Refining a nanobody against the toxin YoeB

The starting design is a 122-residue nanobody modelled against the strands and neighbouring loops of toxin YoeB from the Parcubacteria group. All structures and binding outcomes here are computed rather than measured.

Target sequence: MLIIYPSKKFEKSYKQLPKQIKIKAKQKDLIFRENPFDSRLKTHKLKGELKECYAYSVDYSYRVLFHFINRKTVLYLDIGTHRIYQ

Starting design: QVQLQESGGGLVQAGGSLRLSCAAAGRTFSNYTMGWFRQAPGKEREFVGTMLWALGEAYYADSVKGRFIISRDNAKNTVYLQMNSLKPEDTAVYYCAATKPRDGEGYPEIYWGQGTQVTVSS

This is the structural model for those sequences.
């Protein structure tokens, strides 16, 4: 089970989400904590300026941007409707 | 593939300050994210803070926010942890960590330093 540290930016972005997206985000967060590479998440490494980061899908439009601090610990960096920096 | 060396630990009075350094050597240093962890006697190793290299942003555990500051010197391949307003609860071995994400291979590669002792006396 992963340990999640939300960044200040993630918390601000999360608070501004539509209610239905918050519900979906909570569901995907549970899946993520058990297995960050579960196929339902479509987890992938990013490129360019975000090469230290990964993203997973909340739904068709919304993504969580995150970074592995270590193998058990993850930093949530942002959540949003379009590609987080590309 | 990266070697990490922490320095700057020691004994300090409560309320004092210390600055830890972590020097990294390796051809792909710019591909690693640098972070700090600590382990007190009888406790699990816990996250202290990390500096995302490409983004230039730092994130801290709640227990150290406002007291600890991570900075970096790209020319020296070194990351620092400035620890202010130290408390006896900050007593621990402090470890530097370097993390490199993997494409399509799951979890990232993680490298640890040897650790440096910080002791904060009452």

Numbering is sequential along each chain, not by an antibody scheme. In the binder's first recognition loop, CDR1, Thr33 hydrogen-bonds to target Glu52 and rests on target His67. In CDR2, Leu52 covers target His67 and Leu77, while Tyr59 lies against target Ser7 and Leu75. CDR3 offers its backbone to target Tyr54 and sets Tyr107 among target Pro36, Phe37, Phe68 and Arg71. The binder's framework residues Phe37 and Phe47 meet target Ile69.

In the first trial, the T33N/L52I/L55I/Y59T variant is predicted to bind less tightly than the starting design. It cannot be placed reliably on the target. Reshaping the leucines that met target Leu50, His67 and Leu77 may spoil the fit, as may losing the ring over target Leu75.

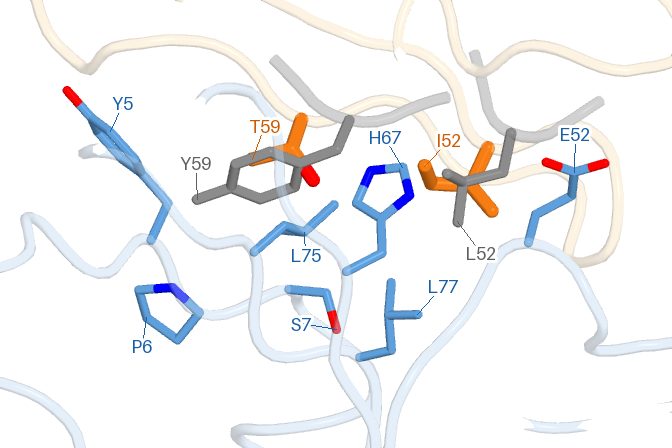
L52I and Y59T are shown with old side chains in gray, new ones in orange, and target residues, including His67, Leu75 and Leu77, in blue. Each close-up shows one of several predicted models, with close polar atoms joined by dashes; a bond that most other predictions lack is treated as absent in the text.

The E105S variant's predicted grip is no tighter or looser than before. Binder Glu105 had no stable partner, and serine only grazes target Phe37 and Thr43, so the charge seems to matter little here. The starting design stays.

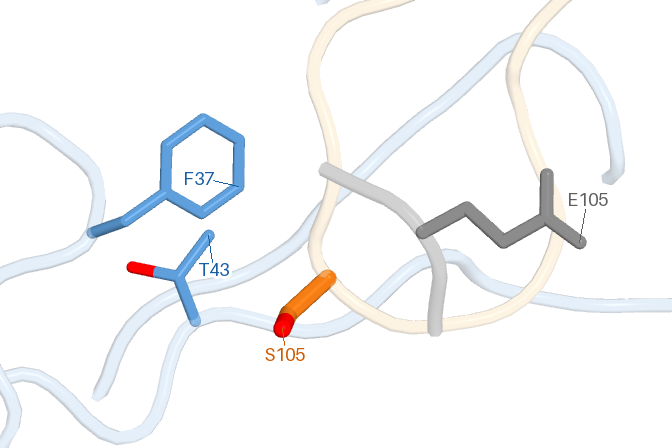
E105S appears near target Phe37 and Thr43, with the old binder laid onto the new pose.

Y59L/R102K renders the binder less potent at binding in the prediction, with no dependable pose. Lysine retains the charge and backbone of binder Arg102, which bonded to target Tyr54, while leucine lacks the flat ring that covered target Ser7 and Leu75. Neither mutation is tested alone.

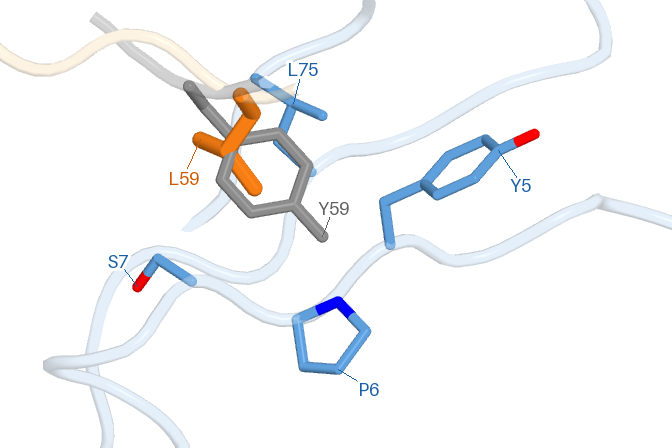
Y59L is shown beside target Ser7 and Leu75.

Introduced into this binder, T33L/R102F is a large setback for predicted binding. The new geometry is uncertain, but leucine has no hydroxyl to replace the hydrogen bond from binder Thr33 to target Glu52. Phenylalanine at binder position 102 may also contribute.

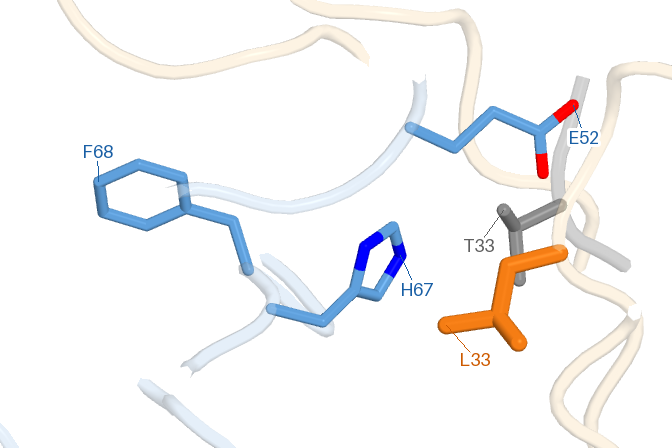
T33L is shown with target Glu52, His67 and Phe68.

If N31D/T99I/P101K/P108Q is made, binding is likely to be far poorer. No clear pose emerges. Isoleucine cannot reproduce the bond from binder Thr99 to the backbone of target Ile69, and replacing the prolines may loosen CDR3 where it met target Lys45, Tyr54 and Phe68.

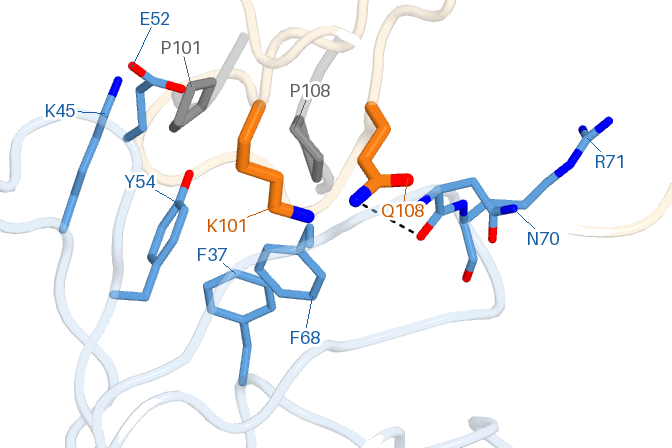
P101K and P108Q appear with target Lys45, Tyr54 and Phe68.

Under Y32H/Y59F/G106V/Y107M, computed affinity moves downward, and the placement becomes uncertain. Valine may restrict the backbone that binder Gly106 presented to target Tyr54, while methionine lacks the ring that lay among target Pro36, Phe37 and Phe68.

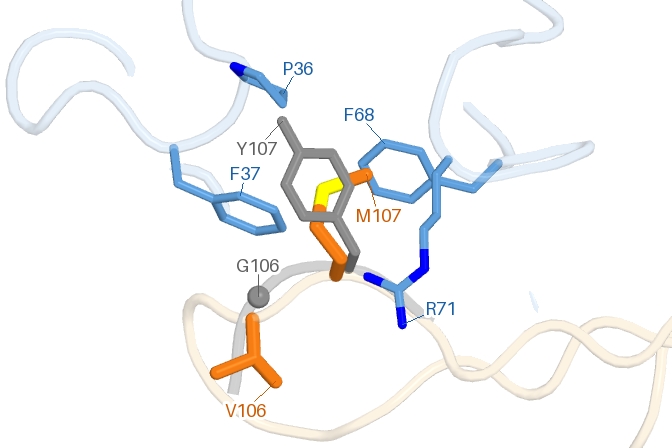
Y107M and G106V are shown near target Pro36, Phe37, Phe68 and Arg71.

The N31Q/T33K/G106K/Y107E variant is predicted to bind far less tightly than the best design so far. Its contacts cannot be assigned, but glutamate seems a poor substitute for binder Tyr107 in a largely nonpolar patch, even with target Arg71 nearby.

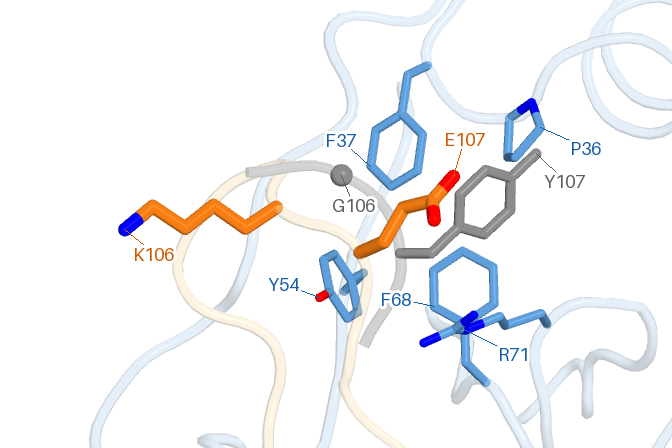
Y107E and G106K, laid onto the earlier pose, appear with target Phe37, Tyr54 and Arg71.

The Y32D/T33Y/D103W/G106W variant's modelled grip is much looser than before, with no reliable placement. Large rings replace binder Thr33 and Gly106, which bonded to target Glu52 and Tyr54 respectively, so crowding is a plausible cause.

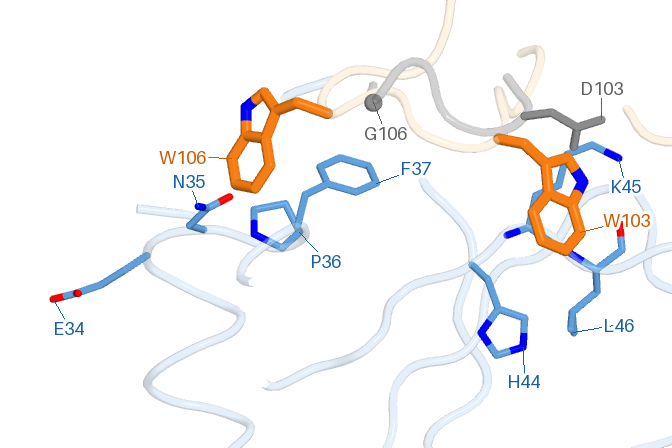
G106W and D103W, laid onto the earlier pose, appear near target Phe37, His44 and Lys45.

W53Q is predicted to render the binder more potent at binding, and it is carried forward. Both tryptophan and glutamine bond to target Glu52 through their backbone. The gain belongs to this mutation alone, but the contacts do not explain it.

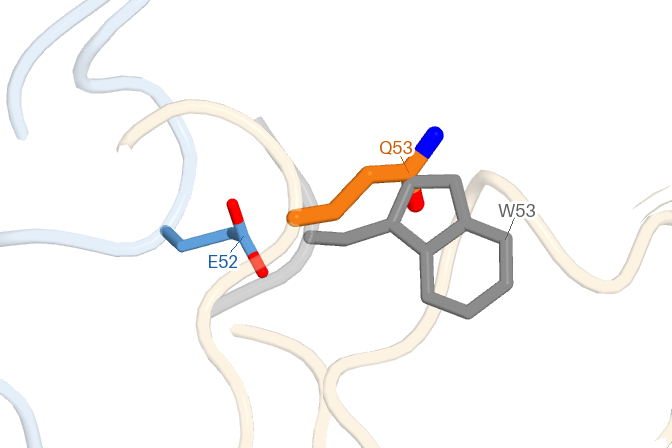
W53Q is shown beside target Glu52.

Introduced into this new design, N31Q/A54L/P101A/P108V is a predicted setback. Binder Leu54 adds contact with target Lys51, but Ala101 no longer reaches target Glu52. Binder Gly106 also loses its bond to target Tyr54, and binder Tyr107 leaves target Pro36 and Phe68, suggesting that the prolines help hold CDR3 in shape.

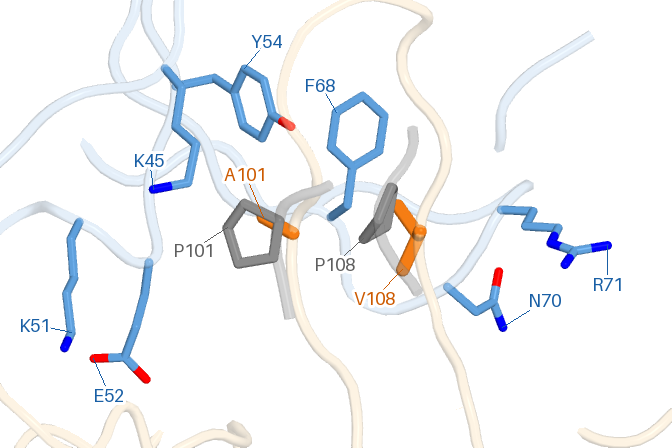
P101A and P108V appear with target Glu52, Tyr54 and Phe68.

If L52N/A54R/P101W/Y107Q is made, binding is expected to be far poorer. The pose is unresolved, but polar amides probably cover target Leu77 and Phe68 less well than binder Leu52 and Tyr107 did.

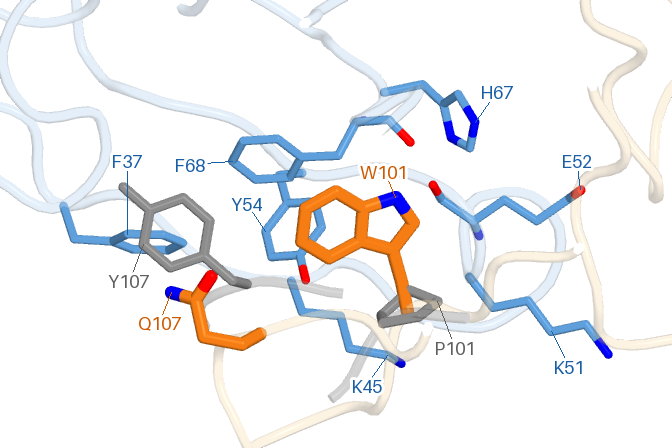
P101W and Y107Q, laid onto the earlier pose, appear with target Phe37, Tyr54 and Phe68.

Under T33E/Y59R/G106N/P108K, predicted affinity drops sharply, and no trustworthy pose remains. In the earlier arrangement, binder Glu33 would face the like charge of target Glu52, while binder Arg59 and Lys108 would bring charges against nonpolar target Leu75 and Phe68.

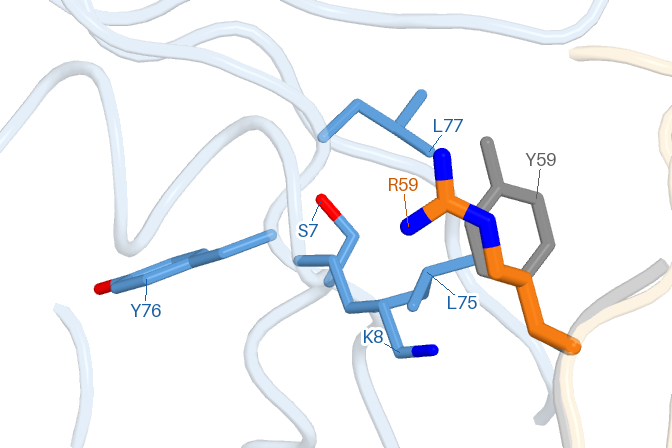
Y59R, laid onto the earlier pose, appears near target Lys8, Leu75 and Leu77.

The A54G/D103G/G104S/G106S variant is predicted to bind more tightly than the best design so far, and all four mutations are kept. Binder position 104, previously without a steady partner, now forms a backbone-to-backbone hydrogen bond with target Lys45. Binder Gly54 and Ser106 preserve the backbone bonds to target Glu52 and Tyr54, although Gly54 gives up target Glu49 and binder Pro101 leaves target Glu52. Small residues may let CDR3 settle closer, but no single mutation can take the credit.

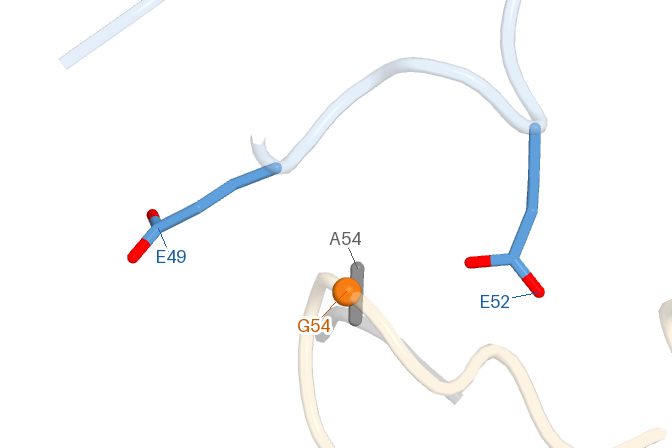
A54G is shown with target Glu49 and Glu52.

The L52H/G103W/E105G/S106L variant's computed grip is far looser than before, and its position is unclear. Histidine brings polarity to where binder Leu52 met target Leu77, and the larger residues at binder positions 103 and 106 may crowd target Tyr54.

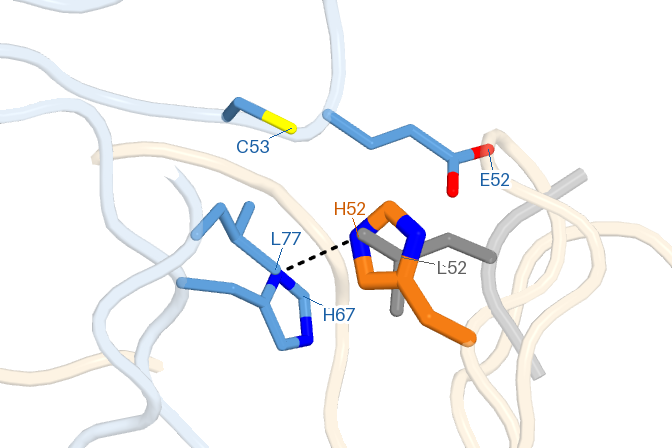
L52H is shown among target Glu52, His67 and Leu77.

Q53H/P101Y renders the binder less potent in modelled binding. Binder His53 keeps the backbone bond to target Glu52. Where proline touched only target Lys45, binder Tyr101 also meets target Tyr54 and hydrogen-bonds to target His67 and the Glu52 backbone. These contacts do not explain the decline, a reminder that a busier interface need not be better.

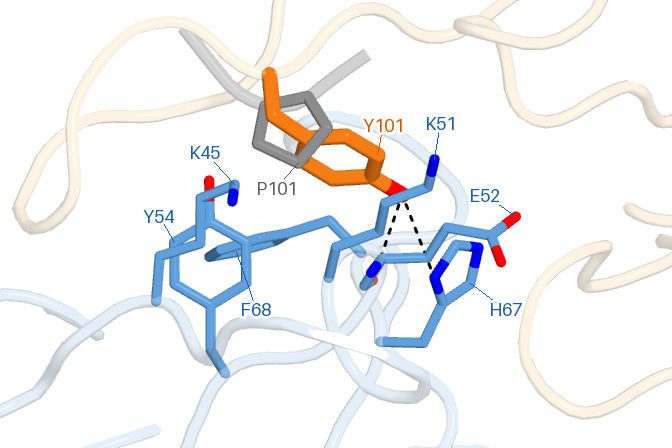
P101Y appears with target Lys45, Glu52, Tyr54 and His67.

Introduced into the best design so far, T33H/G103W/S104E/S106V is a major predicted setback, leaving no convincing pose. Binder Thr33, Ser104 and Ser106 bonded to target Glu52, Lys45 and Tyr54 respectively, and bulkier replacements may prevent such close approach.

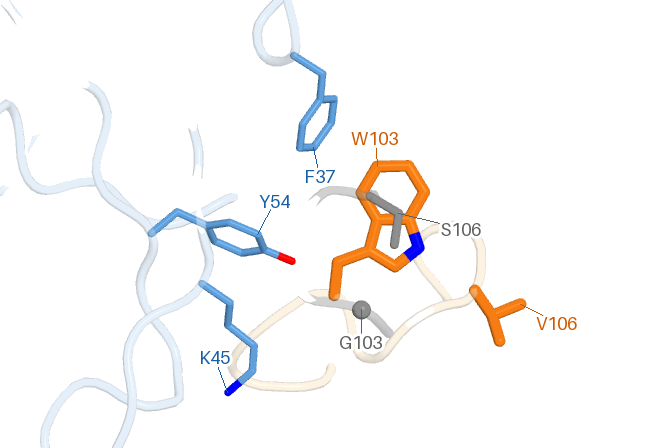
S106V and G103W, laid onto the earlier pose, appear with target Phe37, Lys45 and Tyr54.

If E105S/I110V is made, binding is expected to be better, and both mutations are retained. Binder Val110 keeps the contact with target Asn70 and adds target Arg71, while binder Ser105 only brushes target Phe37. Binder Pro101 regains target Glu52, and binder Ser104 meets target His44 and now bonds to the backbone of target Lys45 through its side chain instead. E105S was neutral earlier, but in a different loop sequence, so the gain cannot be assigned to I110V alone.

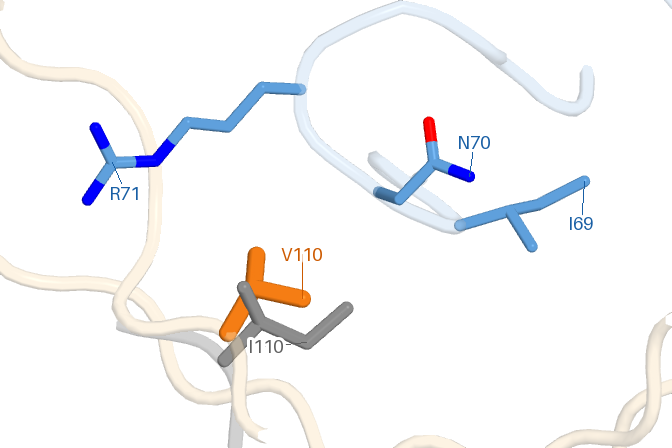
I110V is shown beside target Ile69, Asn70 and Arg71.

Under T50V/Y59W/R102Q/S105L, predicted affinity falls steeply. Binder Gln102 removes a like charge near target Arg71, and binder Leu105 gains packing against target Phe37, Thr43, His44 and Tyr54. However, the binder shifts: its Trp59 lacks the contact with target Ser7, its Leu52 leaves target Glu52, and its Pro101 leaves target Lys45 and Glu52. Local gains seem to cost the wider fit.

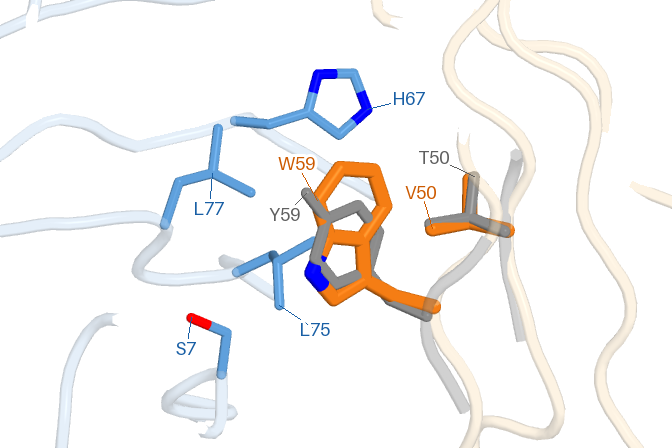
Y59W and T50V appear with target Ser7, His67, Leu75 and Leu77.

The best design overall carries W53Q/A54G/D103G/G104S/E105S/G106S/I110V. It is predicted to bind far better than the start, with moderate confidence in its modelled interface.

Final design: QVQLQESGGGLVQAGGSLRLSCAAAGRTFSNYTMGWFRQAPGKEREFVGTMLQGLGEAYYADSVKGRFIISRDNAKNTVYLQMNSLKPEDTAVYYCAATKPRGSSSYPEVYWGQGTQVTVSS

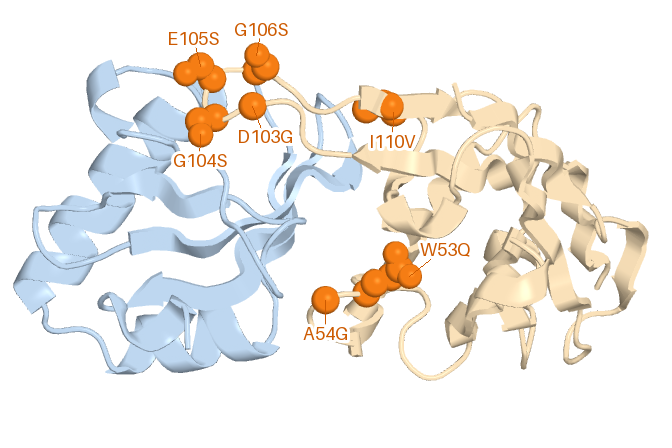
The final complex shows the target in pale blue and the binder in pale orange, with side chains that differ from the start as orange spheres.

Against this target, the predictions favor a binder that keeps Thr33, a small hydrogen-bond donor, beside target Glu52, with nonpolar Leu52 and aromatic Tyr59 over the strand surface around target Leu75 and Leu77. They favor the ring of Tyr107 against target Phe37 and Phe68, flanked in CDR3 by Pro101 and Pro108. These preferences are inferred from combined mutations, and the framework phenylalanines on target Ile69 remain untested.

The predictions also favor glutamine at binder position 53 and, as groups, glycine at 54 and 103, serine at 104 to 106 and valine at 110, with hydrogen bonds to target Lys45, Glu52 and Tyr54. They disfavor combinations that put bulk at binder positions 33, 103 or 106, replace the CDR3 prolines, or bring polar and charged groups onto the target's nonpolar patches.